Researcher: The target is competence protein ComFB from Cyanophyceae: MSKTITNLTLPVVTEVVETVLELYPDHPYQQAFASPDLRDKLIAHILSRIPNQYTAIDNDDDDSMPSQLSSSTYGSELKLQIESIVYDGIQHVFTANAEWISHHVPESVTAGTDPSHWFG

The starting nanobody, numbered sequentially, is: QLQLQESGPGLVKPSETLSLTCTVSGGSISKYGTSDGWIRQPPGKGLEWIGHILRLLVTLYNPSLENRVTISVDTSKNQFSLKLSSVTAADTAVYYCARKESGPSDTIHRGQGTLVTVSS

Co-folded model of the target and the binder:
């Protein structure tokens, strides 16, 4: 009988990353982090800087998932801790990959002056 | 219940600094998953994004304005402010403060706006 070690913190990190990125301008930030490579670098940066929780789950089973952390009082405090690290992580990954971003994220026609996405 | 209200002088002389304050009531400026900022609309033109603060941690500015603009927060007064230096007639506009909330509803809250005229 084999098991997979699963990170219970990763879903919370993923949720916080999505929440925070929605607040950034679409160009260049959301477009840059639509890249799976940059997204993975961001998540790795965050996971390396927070306390993580793990559990073992049976392989080949569709058993119910362990309880999630995201809706508890402790889950809310965890989100606040993660949030500040997400902001730092976005800056770090964006700066470290600025050359790649300049080549793969198209320049905006309006040079980032179109607020329509931000204000619906 | 959330309300955003702009305040500040409606007339500014060229080369001086435009200064506006947004007072937030019915909610906190330090709320997870929110972004507070400023947009403007010059007469007869579309909306232009000025900049915003992502929950007190990160300030992002429109690149065309970033060398003249500062957005700051006073948490004790539940206020955030705009300063735009070295103004010209081109800075005449209706200025709005606004809050974007991330999440399924993707809600944007906006003040009523205040006209600022740059004139000698």
């Amino acid at each position: 009988m084999s098991k997979t070690i699963t990170n219970l913190t990763l879903p919370v990190v993923t949720e916080v990353v999505e929440t925070v990125l929605e607040l950034y301008p679409d160009h260049p930030y959301q477009q840059a982090f639509a890249s799976p490579d940059l997204r993975d670098k961001l998540i790795a940066h965050i996971l390396s800087r927070i306390p993580n929780q793990y559990t073992a789950i049976d392989n080949d089973d569709d058993d119910s998932m362990p309880s999630q952390l995201s809706s508890s009082t402790y889950g809310s405090e965890l989100k606040l801790q993660i949030e500040s690290i997400v902001y730092d992580g976005i800056q770090h990954v964006f700066t470290a990959n600025a050359e790649w971003i300049s080549h793969h994220v198209p320049e905006s026609v309006t040079a980032g002056t179109d607020p329509s996405h931000w204000f619906g | 219940q959330l309300q955003l209200q702009e305040s500040g002088p409606g007339l500014v002389k060229p080369s001086e600094t435009l200064s506006l304050t947004c007072t937030v009531s019915g909610g906190s400026i330090s709320k997870y998953g929110t972004s507070d900022g400023w947009i403007r609309q010059p007469p007869g033109k579309g909306l232009e994004w000025i900049g915003h603060i992502l929950r007190l941690l990160v300030t992002l500015y429109n690149p065309s304005l970033e060398n003249r603009v500062t957005i700051s927060v006073d948490t004790s007064k539940n206020q955030f402010s705009l300063k735009l230096s070295s103004v010209t007639a081109a800075d005449t506009a209706v200025y709005y403060c606004a809050r974007k909330e991330s999440g399924p509803s993707d809600t944007i809250h906006r003040g009523q706006g205040t006209l600022v005229t740059v004139s000698s």

All structures and outcomes here are computed rather than measured.

Is the S35A+K100L+S102G candidate a stronger binder?

Modeller: No, it's predicted to be weaker. In the starting design, our reference, Ser35 touches target Leu23, while CDR3's Lys100 and Ser102 hydrogen-bond to the target backbone at Glu22 and Thr19. Those bonds may be lost, but the candidate has no reliable pose to confirm it.

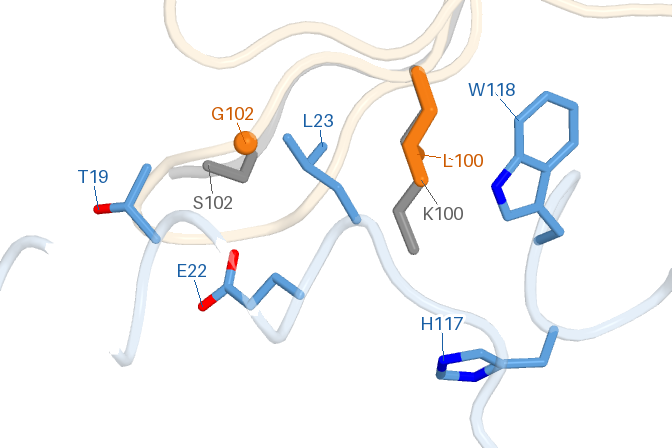
K100L and S102G overlaid on the reference pose near target Thr19, Glu22 and Leu23, with old side chains gray, new ones orange and target residues blue. These views use one predicted model apiece and draw its polar contacts as dashes; the discussion ignores those that don't recur across predictions.

Researcher: Should I expect L60F+G103H to leave binding intact, or change it?

Modeller: Change it, for the better, in the prediction, so this becomes the reference. In CDR2, Phe60 keeps leucine's contacts with target Tyr24, Pro25 and Tyr29, a patch that plausibly suits an aromatic ring. His103 trades a backbone hydrogen bond to target Glu22 for a bond to Glu15. Either substitution could be responsible.

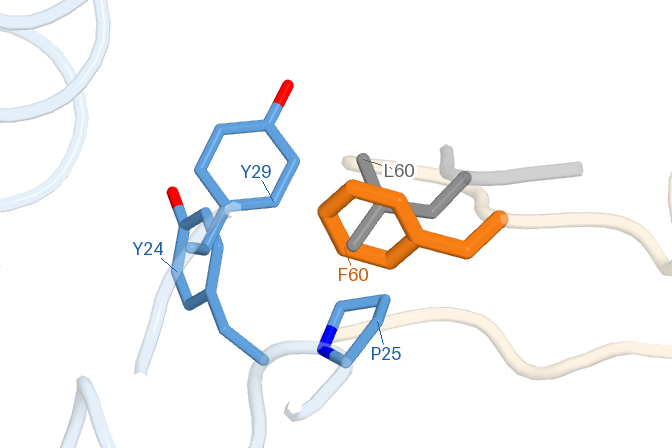
L60F beside target Tyr24, Pro25 and Tyr29.

Researcher: If the reference acquires Y32F+R55G+F60N, which direction would binding move?

Modeller: Sharply downward, the prediction says. The candidate cannot be placed confidently, but glycine cannot keep Arg55's salt bridge to target Glu83, and Asn60 lacks the aromatic ring. CDR1's Tyr32, lying against target helices, loses only its hydroxyl.

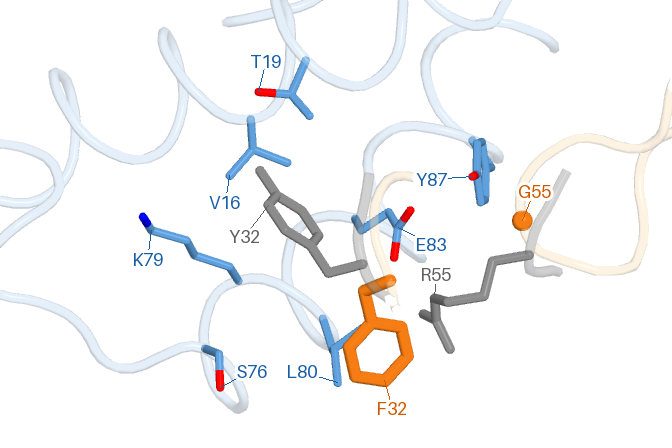
Y32F and R55G overlaid on the reference pose near target Thr19, Leu80 and Glu83.

Researcher: Does S35M+H52W+H103N make it bind better?

Modeller: No, it's predicted to bind worse. The reference's His52 hydrogen-bonds to target Leu23's backbone, and His103 to target Glu15. Both bonds are at risk, and bulkier residues at 35 and 52 may crowd Leu23, though the pose is uncertain.

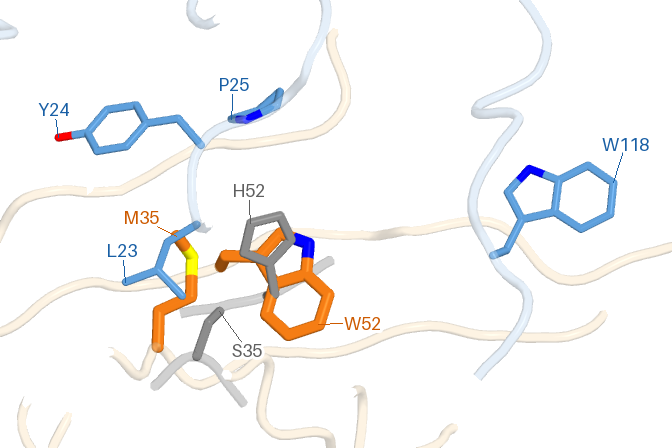
S35M and H52W near target Leu23 and Trp118.

Researcher: Is the L56G+K100L candidate stronger?

Modeller: No, it's predicted to be far weaker, with no dependable pose. Glycine removes the side chain resting on target Ser84 and Tyr87. Leu100 removes a positive charge and shortens a side chain that reaches target Leu23 and Trp118.

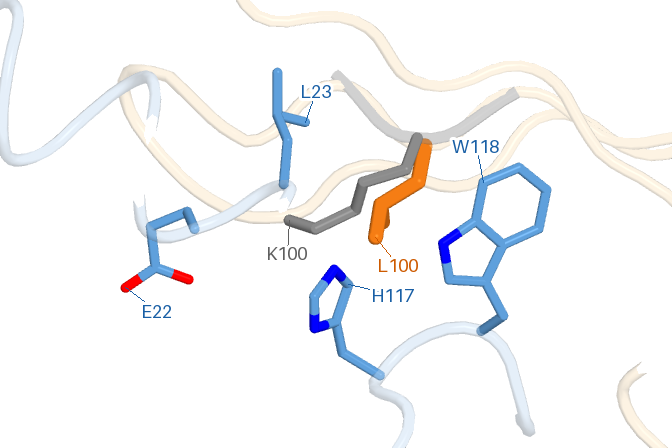
K100L overlaid on the reference pose near target Glu22, Leu23 and Trp118.

Researcher: Would T34I+S35M+A98V leave binding intact, or change it?

Modeller: Change it, for the worse, as modelled. Ile34, like threonine, only grazes target Leu23. Met35 adds contacts with target Trp118 and Phe119, and Val98 switches from the former to the latter. However, binder His52 loses its Leu23 bond and Trp118 contact, suggesting that the added bulk displaces it.

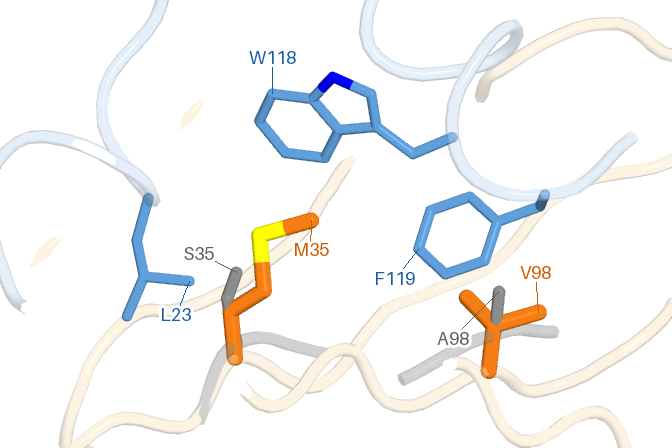
S35M and A98V beside target Leu23, Trp118 and Phe119.

Researcher: Where would Y32R+G33N+R99K move binding?

Modeller: Far downward, by prediction. Tyr32 lies against target Val16, Thr19, Lys79, Leu80 and Glu83, a partly nonpolar surface that arginine may fit poorly. Binder Gly33 and Arg99 make little contact, and without a trustworthy pose their share is unclear.

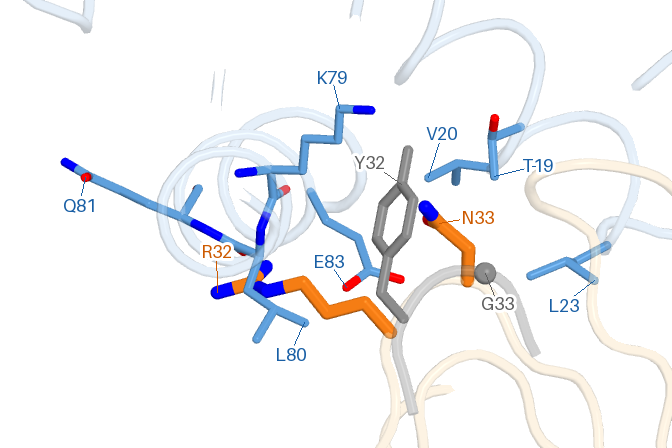
Y32R and G33N overlaid on the reference pose near target Thr19, Leu80 and Glu83.

Researcher: Does G37N+L54N+F60D improve binding?

Modeller: No, predicted binding is much worse. Leu54 nestles against target Leu23, Tyr24 and Tyr87, and Phe60 covers the adjoining patch. Polar replacements probably spoil that hydrophobic packing, while Asn37 adds bulk near target Trp118. The pose is unresolved.

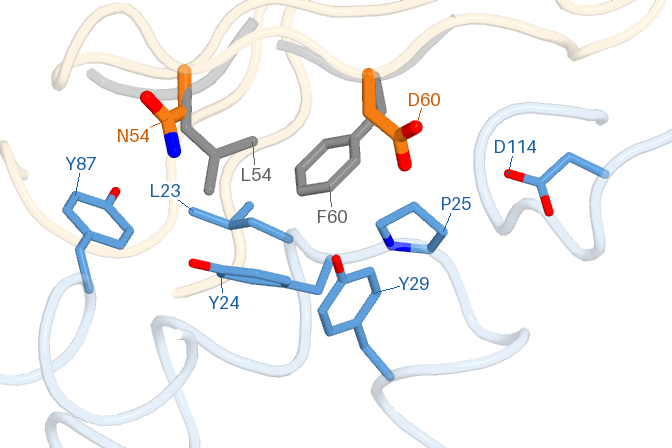
L54N and F60D overlaid on the reference pose near target Tyr24, Tyr29 and Tyr87.

Researcher: Is T34L+L54I+A98L a stronger binder?

Modeller: No, it's computed to be weaker, and its placement is uncertain. Ile54 stays hydrophobic but branches nearer the backbone, while Leu34 and Leu98 add volume beside target Leu23 and Trp118, respectively. Shape may be the problem.

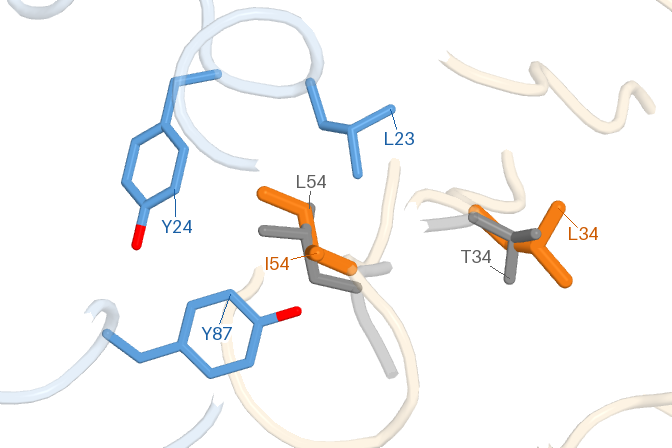
L54I and T34L near target Leu23, Tyr24 and Tyr87.

Researcher: Should I expect S35A+H52L+D106S to change binding?

Modeller: Yes, for the better in the prediction, making this the reference. Asp106 sits near target Glu22, so Ser106 replaces likely charge repulsion with a hydrogen bond. Ala35 touches target Trp118 as well as Leu23. Leu52 keeps its Trp118 contact but gives up histidine's backbone bond. No substitution can claim the gain alone.

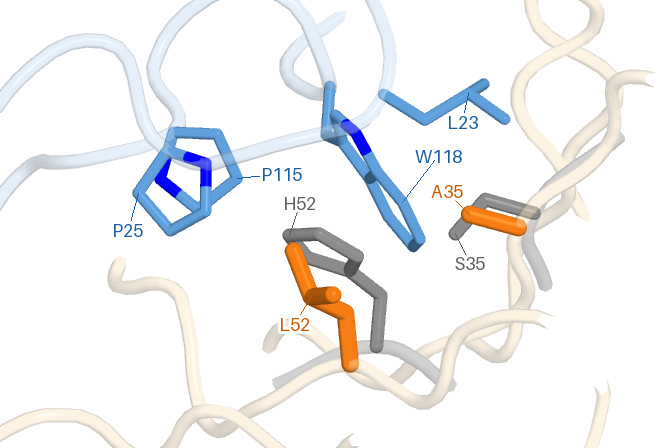
H52L and S35A beside target Leu23 and Trp118.

Researcher: If the reference acquires Y32R+L54F+F60Y, which way does binding go?

Modeller: Steeply downward, as modelled, with no convincing pose. Arg32 again removes a ring from the target helices, Phe54 may be too large against target Leu23, Tyr24 and Tyr87, and Tyr60 brings a hydroxyl to a packing site.

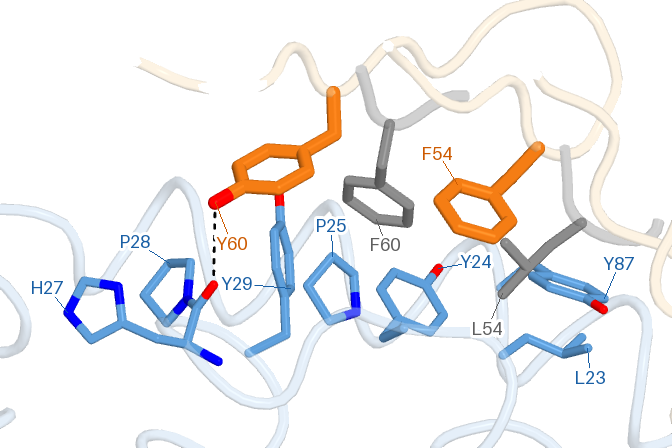
F60Y and L54F near target Tyr24, Tyr29 and Tyr87.

Researcher: Does R55N+S102R+S106V make it bind better?

Modeller: No, it's expected to bind far worse. Asn55 cannot form the salt bridge to target Glu83, and both serines lose hydroxyls suited to bonding with target Glu22. That is inferred from the reference, since the candidate's pose is unreliable.

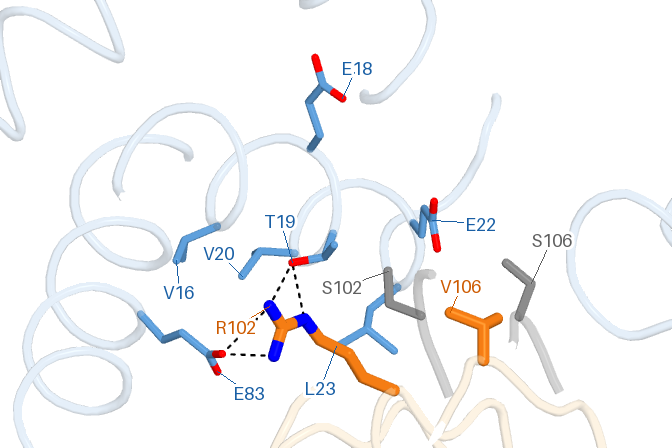
S102R and S106V near target Thr19, Glu22 and Leu23.

Researcher: Is G37V+S102R+H103R stronger?

Modeller: No, it's predicted to be much weaker. Ser102 and His103 hydrogen-bond to target Thr19 and Glu22. Arginines may be too long here despite their complementary charge, and Val37 may crowd target Trp118. No clear pose settles it.

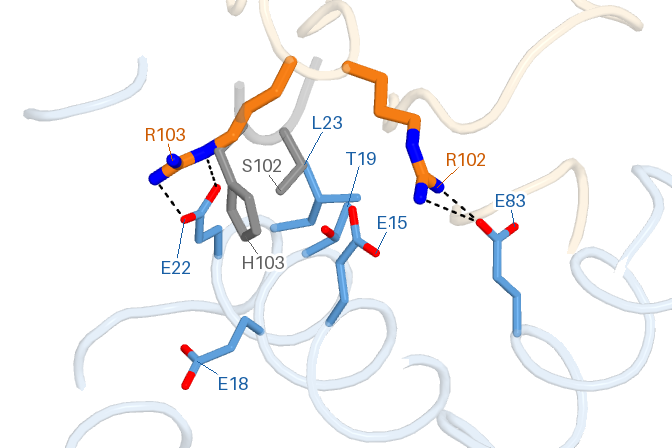
H103R and S102R near target Glu18, Thr19 and Glu22.

Researcher: Would G37P+K100E preserve binding, or change it?

Modeller: Change it, greatly for the worse, by prediction. In this reference Lys100 forms a salt bridge with target Glu22, which glutamate would probably repel. Proline could also distort the binder's backbone, though there is no firm pose to inspect.

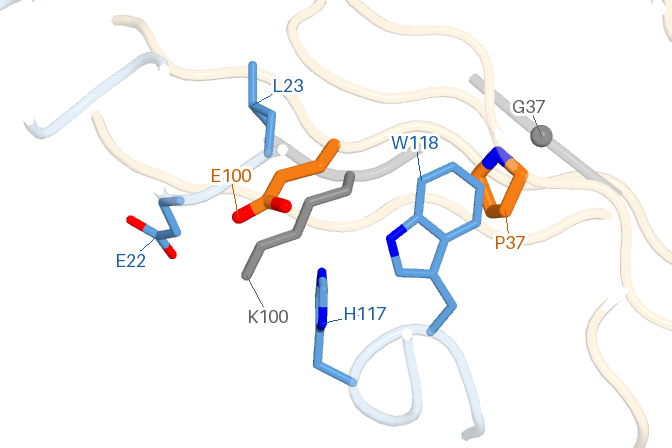
K100E and G37P overlaid on the reference pose near target Glu22 and Trp118.

Researcher: Which direction would G33N+L54V move binding?

Modeller: Downward, as computed. Asn33 touches target Thr19 but loses glycine's backbone hydrogen bond to target Glu83, and binder Tyr32 loses its Thr19 contact. Val54 keeps leucine's partners, though the shorter side chain may fit less snugly.

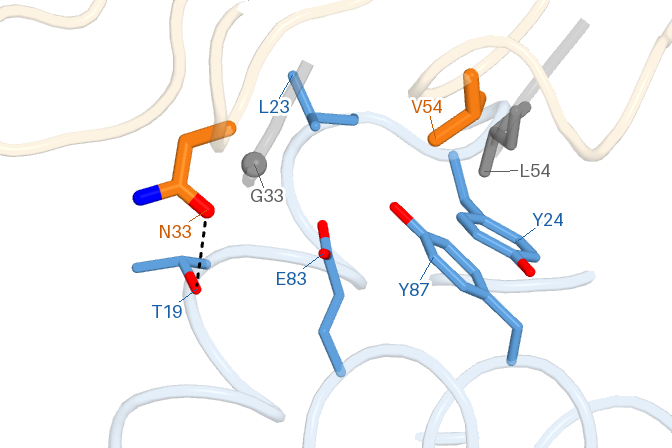
L54V and G33N beside target Thr19, Leu23, Glu83 and Tyr87.

Researcher: Does Y32F+L52H+H103G improve binding?

Modeller: Yes, predicted binding goes up, and this becomes the reference. Phe32 exchanges contact with target Lys79 for Val20, which plausibly suits a nonpolar ring. His52 regains its bond to target Leu23's backbone, and Gly103 keeps a backbone bond to target Glu22. The pose also shifts and binder Lys100 loses its salt bridge, so credit is hard to assign.

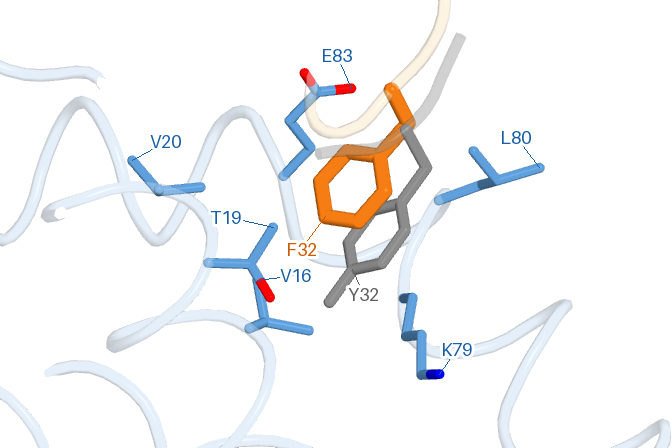
Y32F beside target Val16, Thr19, Val20 and Leu80.

Researcher: Which design ranks highest overall?

Modeller: That one, predicted to bind far better than the start. With positions 52 and 103 restored, it carries Y32F+S35A+L60F+D106S: QLQLQESGPGLVKPSETLSLTCTVSGGSISKFGTADGWIRQPPGKGLEWIGHILRLLVTFYNPSLENRVTISVDTSKNQFSLKLSSVTAADTAVYYCARKESGPSSTIHRGQGTLVTVSS

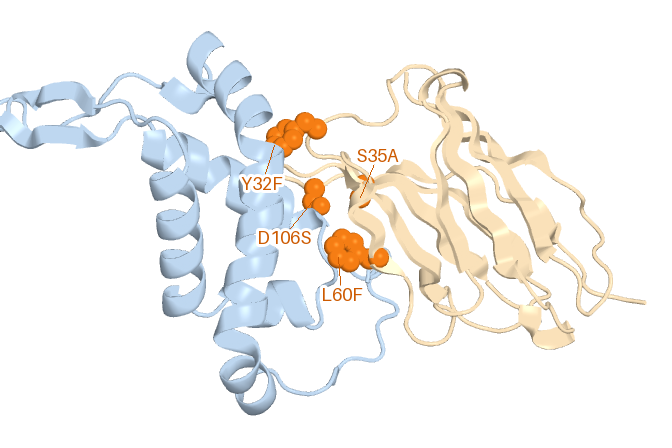
The final complex, target pale blue and binder pale orange, with side chains that differ from the start as orange spheres.

Researcher: What does this target want from a binder?

Modeller: The predictions favor well-fitted hydrophobic side chains: Phe32 against target Val16, Val20 and Leu80, Leu54 and Leu56 around target Tyr87, and Phe60 on target Tyr24, Pro25 and Tyr29. The binder's small Ala35 and Ala98, with Ile39, Leu47, Trp49 and Ile108, cover target Trp118 and Phe119.

They also favor polar partners: Arg55 for target Glu83, His52 for target Leu23's backbone, and Lys100, Ser102, Gly103 and Ser106 around target Thr19 and Glu22.

The substitutions come in groups, so single-position rules are inferences. Still, the predictions argue against acidic residues near target Glu22, arginine at binder positions 32 or 102, polar replacements at 60, replacing Leu54, and extra bulk at 33, 35, 37 or 98.